Mutating an antibody Fv against a Planctomycetaceae FlgN protein

Target, FlgN from Planctomycetaceae: MTSTEMIDYFKLFSVRLEYSKALLKLSFQQQDLINQDDYSGLLDVLGKKQRLLGQLDQYKKQLPALWEKWKSDRDQLPEEKRESCERILSESEAVLAKLLENEDTSTQCMVDRRDRTKQQIQSLNQGEKVGEAYRDSLAPVTHRHLNIDQ

Starting Fv: VH: EVQLVESGGGVVQPGRSLRLSCAASGFTFSKYNMHWVRQAPGKGPEWVAVIGPDGSNPHSADSVKGRFTISRDNSFNTLYLQMNSLGPEDTAVYYCARGGPLLGLLPQLDNFYFWGQGTLVTVSS VL: QSVLTQPPSVSGAPGQRVTISCTGSSSNIGGLFFVHWYQQLPGRAPKLLIFDNNERPSGVPDRFSGSKSGTSASLAITGLQTEDEAYYYCQSLLIELDALVFGGGTKVTVL

The site was mostly helical, with the nonpolar and aromatic side chains of Leu12, Val15, Tyr19 and Ala22 lying among charged Lys11, Glu18, Lys25 and Arg51. The Fv met it with three leucines of CDR-H3 and all three light-chain CDRs. Binder residues carry H: (heavy) or L: (light), target residues have no prefix, and numbering is sequential along each chain. Every structure and binding outcome here was computed, and none came from an assay. Each variant was built on the best design so far, called the template.

1. Given H:p.Lys31Asp, H:p.Gln108Leu, L:p.Gly31Ala and L:p.Leu32Phe, the Fv was predicted to bind worse than the template. In CDR-L1, L:Leu32 had rested against Ser14, Glu18 and Ile88, with a backbone hydrogen bond to Glu18, while the other three residues had little or no contact. Extra bulk may have crowded this loop, but the variant gave no reliable structure in which to check.

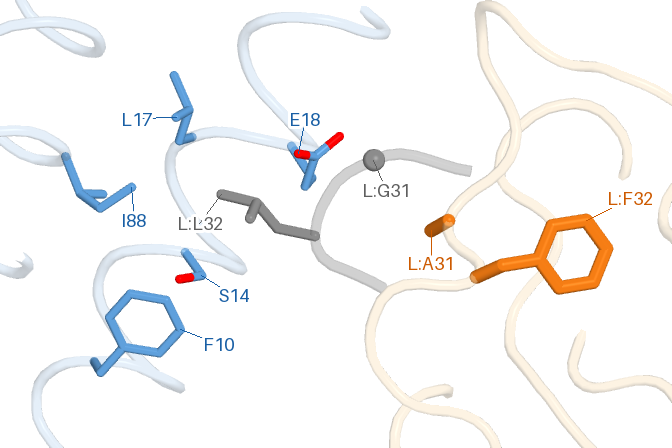
L:p.Leu32Phe and L:p.Gly31Ala laid onto the template's pose near Ser14, Glu18 and Ile88, with old side chains gray, new ones orange and target residues blue. Here and below, any dashes link polar atoms that lie close in one sampled model; only those that persist from model to model count as bonds in the text.

2. Relative to the template, H:p.Leu105Gly, L:p.Leu32Ile, L:p.Asp52Tyr and L:p.Ile95Val made the predicted interaction far weaker. All four hit contact residues. H:Leu105 had lain against Leu12, Tyr59 and Gln62, L:Ile95 against Tyr19 and Ala22, and L:Asp52 in CDR-L2 had formed a salt bridge with Lys11. Tyrosine cannot supply that charge, which was one plausible cause, although the new complex could not be modelled with confidence.

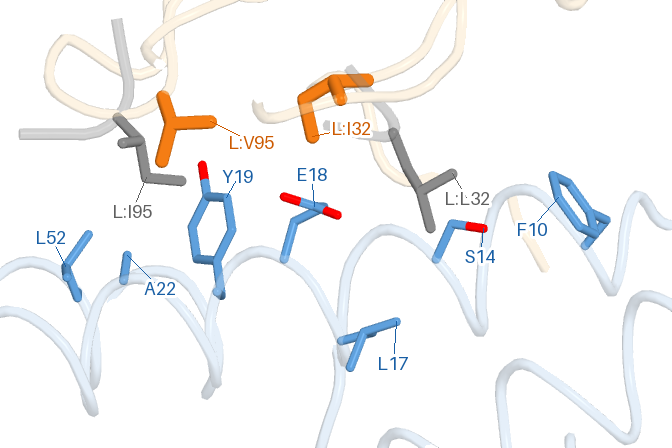
L:p.Leu32Ile and L:p.Ile95Val beside Ser14, Glu18, Tyr19 and Ala22.

3. The variant with L:p.Gly31Pro and L:p.Phe33His was expected to bind less tightly than the template. Histidine kept the phenylalanine's contact with Glu18, but proline lost glycine's light touch there, and the neighbouring backbone hydrogen bond from L:Leu32 disappeared. Proline's restricted backbone may have distorted CDR-L1, at a cost that new contacts with Thr4 and Leu17 did not repay.

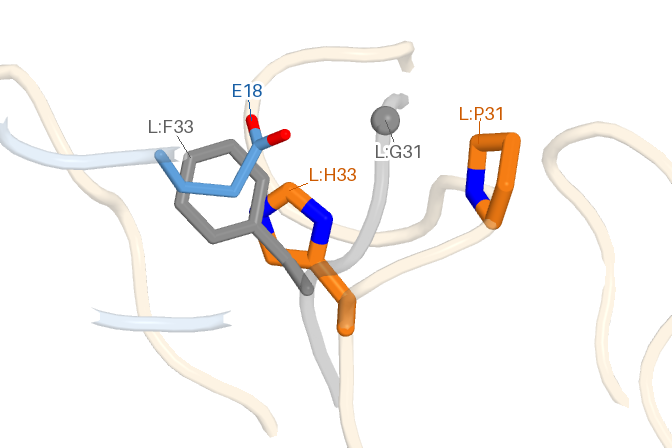
L:p.Phe33His and L:p.Gly31Pro around Glu18.

4. H:p.Leu105Gln with L:p.Leu97Phe was compared with the template, and its predicted binding was judged worse. Glutamine put a polar amide where leucine had met Leu12, Tyr59 and Gln62, while phenylalanine enlarged a CDR-L3 residue that had only grazed Arg51. Without a dependable structure, the two effects could not be separated.

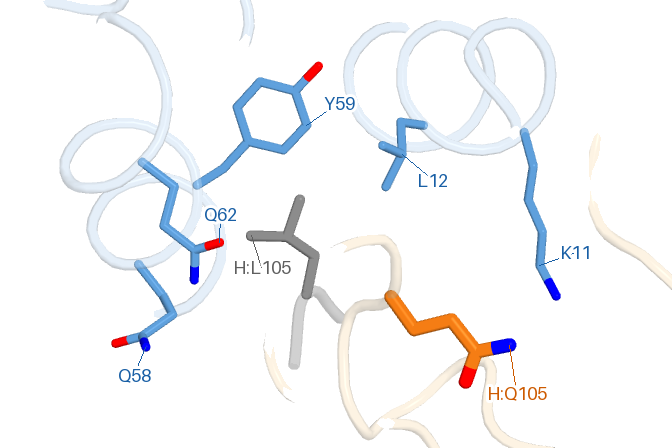
H:p.Leu105Gln laid onto the template's pose near Leu12, Tyr59 and Gln62.

5. With H:p.Leu109Ile and L:p.Leu32His, the Fv was predicted to bind better, and this became the template. H:Ile109 in CDR-H3 kept Val15 and also reached Lys11. L:His32 preserved the leucine's contacts, including the backbone bond to Glu18, and its polar ring plausibly suited that partly polar patch. Elsewhere, L:Phe34 reached Val15, and Arg51 gained a hydrogen bond from H:His59 and a salt bridge with L:Asp98 while losing its like-charged neighbour H:Lys65. Some of the benefit may therefore have been indirect.

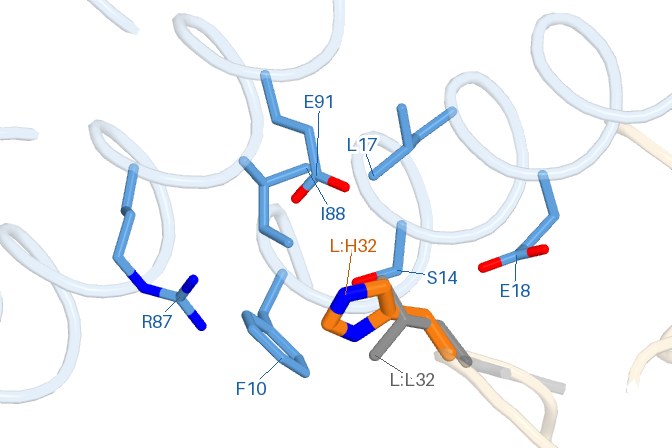
L:p.Leu32His among Ser14, Leu17, Glu18 and Ile88.

6. Against the new template, H:p.Leu102Met and L:p.Asp52Ser made the computed interaction far weaker, leaving no trustworthy placement. H:Leu102 had made no lasting contact, whereas L:Asp52 had paired with Lys11. Serine removed a possible repulsion from nearby Asp8 but also the charge needed for that salt bridge, making it the likelier culprit.

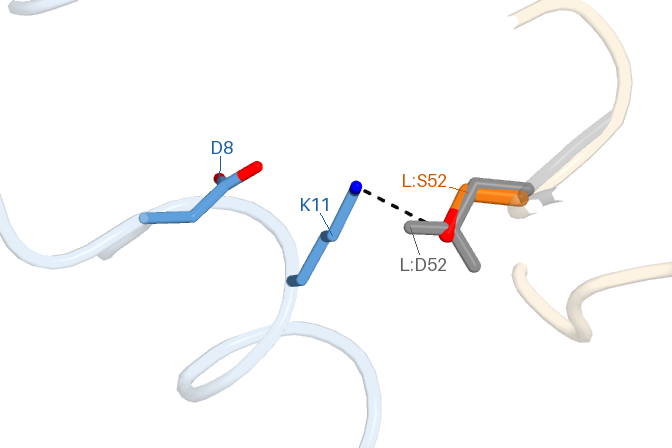
L:p.Asp52Ser next to Asp8 and Lys11.

7. Taken together, H:p.Leu106Ile and L:p.His32Arg gave a variant expected to bind less tightly than the template. Arginine found a salt bridge with Glu91 and exchanged Ile88 for Leu17. Meanwhile H:Ile106 gave up the leucine's packing against Val15 and Tyr19 and merely brushed Gln55, and Arg51 lost both of its recently gained bonds. One new ion pair apparently could not cover these losses.

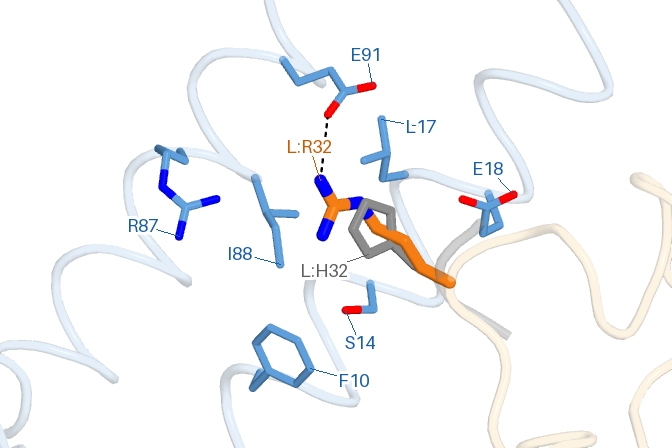
L:p.His32Arg with Leu17, Glu18, Ile88 and Glu91.

8. When H:p.Leu102Arg with L:p.Ile95Tyr was assessed against the template, its predicted binding came out far worse. L:Ile95 in CDR-L3 had sat against Tyr19 and Ala22, where a large ring may not have fitted. The variant could not be placed reliably, so the added charge at H:102, previously without a stable contact, also remained a suspect.

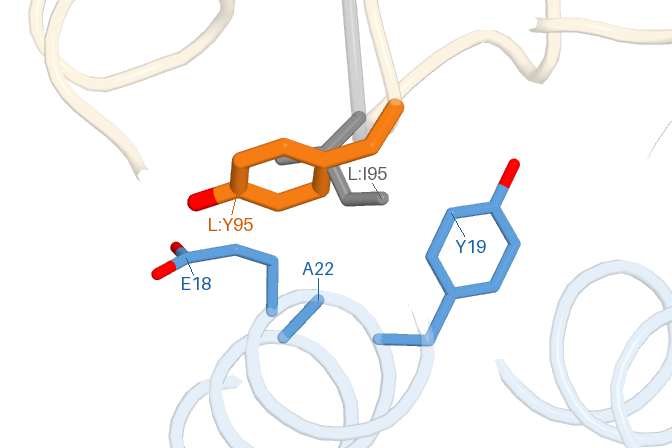
L:p.Ile95Tyr facing Glu18, Tyr19 and Ala22.

9. Given H:p.Leu103Met, H:p.Leu105Arg, H:p.Asp110Asn and L:p.Phe33Ile, the Fv was predicted to bind better, and all four were carried forward. H:Met103 packed against Gln62 in place of a backbone hydrogen bond. H:Arg105 abandoned the leucine's patch and only skimmed Glu5, Met6 and Ile7. H:Asn110 stayed out of steady contact, and L:Ile33 kept Glu18. The Fv shifted, bringing H:Pro107 onto Leu12 and L:Ser27 into a hydrogen bond with Lys25, while other heavy-chain contacts fell away. These exchanges did not clearly explain the gain, but they showed that H:Leu105 was replaceable.

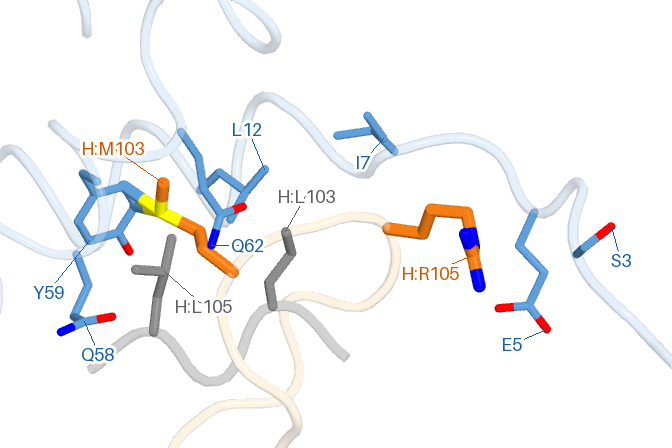
H:p.Leu105Arg and H:p.Leu103Met near Glu5, Ile7, Leu12 and Gln62, with the old binder laid onto the new pose.

10. Relative to this template, H:p.Gly104Pro and L:p.Ile95Glu made the modelled interaction far weaker, and no convincing complex emerged. H:Gly104 had hydrogen-bonded to Gln62 through its backbone, which proline would stiffen and deprive of its amide hydrogen. Glutamate at L:95 put a negative charge where isoleucine had touched Glu18, Tyr19 and Ala22. Either could have done the damage.

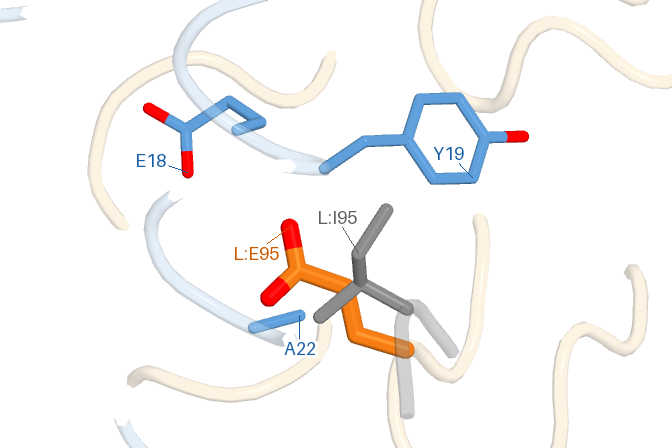
L:p.Ile95Glu laid onto the template's pose beside Glu18, Tyr19 and Ala22.

11. The variant carrying H:p.Asn57Tyr, H:p.Gly104Arg, H:p.Pro107Glu and L:p.Gly30Pro was expected to bind far less tightly than the template. In a shifted pose, H:Tyr57 in CDR-H2 and L:Pro30 turned glancing contacts into packing against Gln58 and Glu18, respectively. However, H:Arg104 lost the backbone bond to Gln62, and H:Glu107 lost the proline's contact with Leu12, a poor partner for a carboxylate. The CDR-H3 losses probably outweighed the gains.

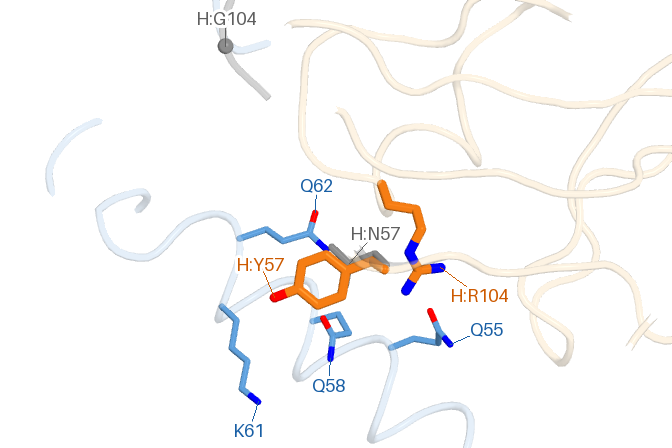
H:p.Asn57Tyr and H:p.Gly104Arg near Gln58 and Gln62, with the old binder laid onto the new pose.

12. H:p.His59Tyr with L:p.Glu96Met was weighed against the template, and its computed binding was judged worse. H:Tyr59 stayed against Arg51 and added a hydrogen bond. L:Met96 traded the salt bridge with Lys25 for nonpolar contact with Ala22 and Leu26. As the Fv moved, L:Ser27 also let go of Lys25, and H:Pro107 of Leu12. This suggested that polar partners for Lys25 were worth more than the added packing.

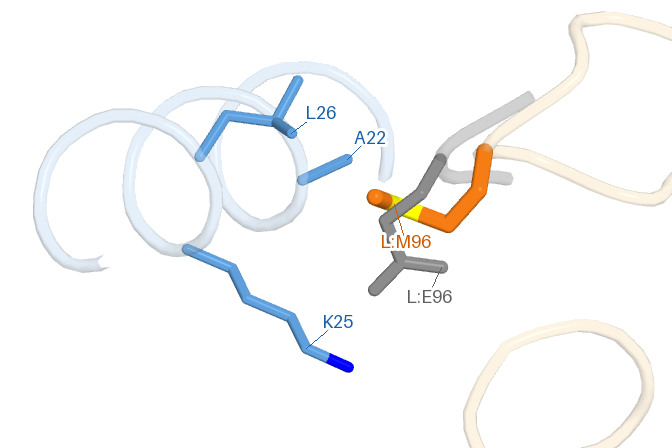
L:p.Glu96Met alongside Ala22, Lys25 and Leu26.

13. With H:p.Arg105Tyr and L:p.Gly31Arg, the Fv was predicted to bind worse. H:Tyr105 lost even the arginine's faint contacts, while L:Arg31 engaged Glu18 far more than glycine had, through packing, a salt bridge and a hydrogen bond to its backbone. The accompanying change of pose cost contacts with Leu12, Ala22 and Lys25, so the local gain may have come at the expense of the overall fit.

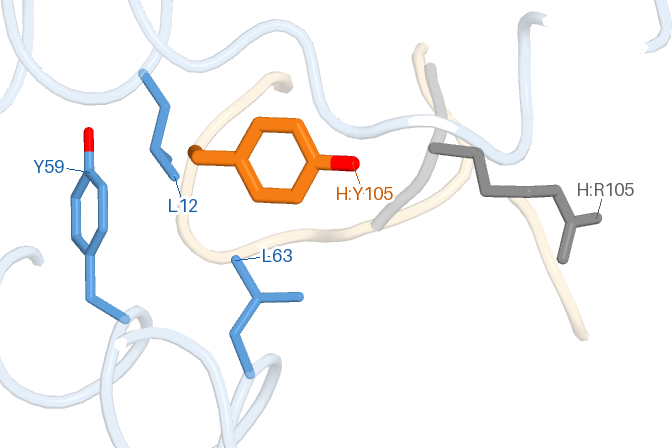
H:p.Arg105Tyr with Leu12, Tyr59 and Leu63, the old binder laid onto the new pose.

14. Compared with the template, L:p.Gly31Tyr and L:p.Asp98Glu made the predicted interaction far weaker. L:Asp98 in CDR-L3 had hydrogen-bonded to Tyr19, paired with Arg51 and leaned on Gln55. Glutamate kept the charge, but its extra methylene may have spoiled that geometry. Tyrosine could equally have crowded the spot where L:Gly31 had approached Glu18 and Lys21. The modelled complex was too uncertain to decide.

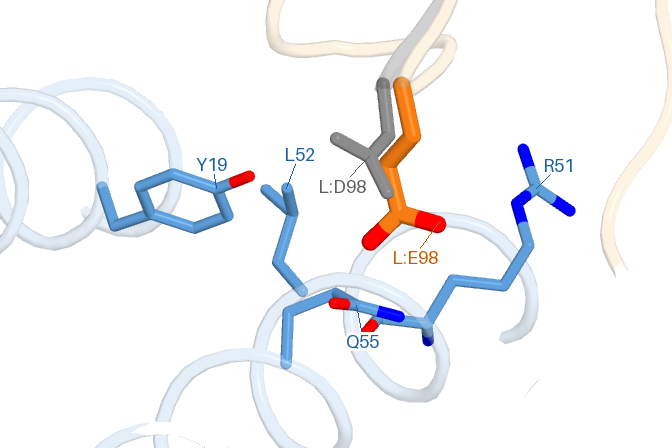
L:p.Asp98Glu amid Tyr19, Arg51, Leu52 and Gln55.

15. The variant with L:p.Glu55Lys and L:p.Ile95Ala was expected to bind more tightly than the template, and both mutations were kept. L:Lys55 in CDR-L2 gave up a salt bridge with Lys11 and lightly touched Asp8. L:Ala95 only grazed the residues that isoleucine had pressed against. L:Phe34 gained Phe10 and Ser14, although H:Pro107 left Leu12 and L:Asp52 came near Asp8 again. The mutated residues' own contacts did not explain the improvement. Perhaps the smaller side chain let the light chain settle, or the lysine offset the acidic pair.

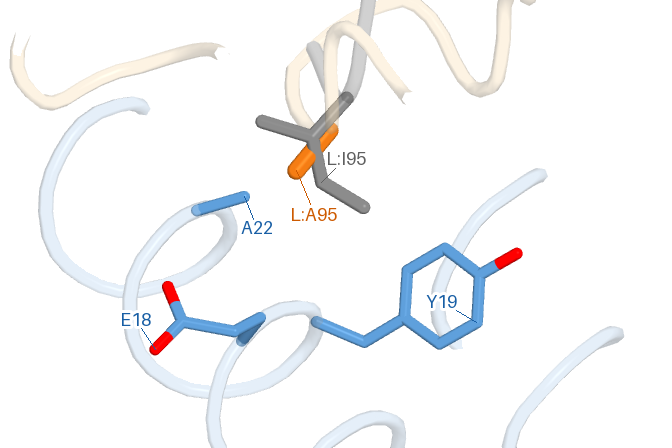
L:p.Ile95Ala opposite Glu18, Tyr19 and Ala22.

Variant 15 was the best overall, combining the mutations of variants 5, 9 and 15. It was predicted to bind far better than the start, with moderate confidence in the modelled interface.

Final Fv: VH: EVQLVESGGGVVQPGRSLRLSCAASGFTFSKYNMHWVRQAPGKGPEWVAVIGPDGSNPHSADSVKGRFTISRDNSFNTLYLQMNSLGPEDTAVYYCARGGPLMGRLPQINNFYFWGQGTLVTVSS VL: QSVLTQPPSVSGAPGQRVTISCTGSSSNIGGHIFVHWYQQLPGRAPKLLIFDNNKRPSGVPDRFSGSKSGTSASLAITGLQTEDEAYYYCQSLLAELDALVFGGGTKVTVL

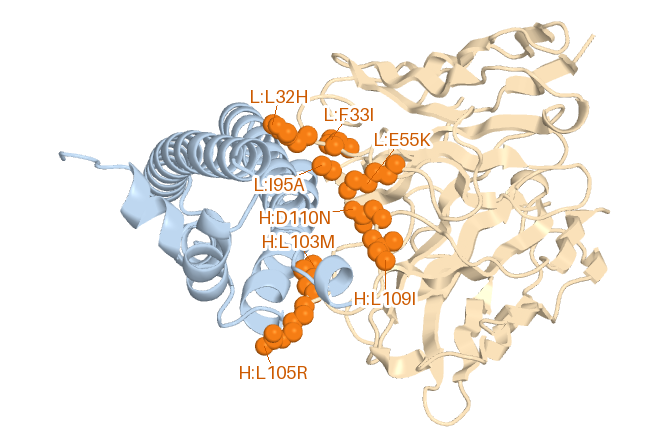
The whole final complex, with the target pale blue, the binder pale orange and side chains that differ from the start as orange spheres.

The predictions favored an interface carried mainly by the light chain, although no mutation was tested alone, so each preference is an inference. They favored acidic partners for the target's basic residues: L:Asp52 for Lys11, L:Glu96 for Lys25 (helped by L:Ser27), and the short L:Asp98 for Arg51, with a hydrogen bond to Tyr19. Along the helix, they favored histidine at L:32 with its backbone bond to Glu18, nonpolar side chains at L:33 and L:93, an aromatic ring at L:34 and a small alanine at L:95. The heavy chain added polar support, with H:Asn57 and H:His59 at Arg51 and H:Gln108 against Leu12.

The predictions disfavored variants that replaced L:Gly31 or H:Gly104, altered any of those three acids, or put a large ring or a negative charge at L:95. A new salt bridge or packing contact was not in itself a sign of better predicted binding, particularly when existing bonds to Lys25 or Arg51 were lost with it.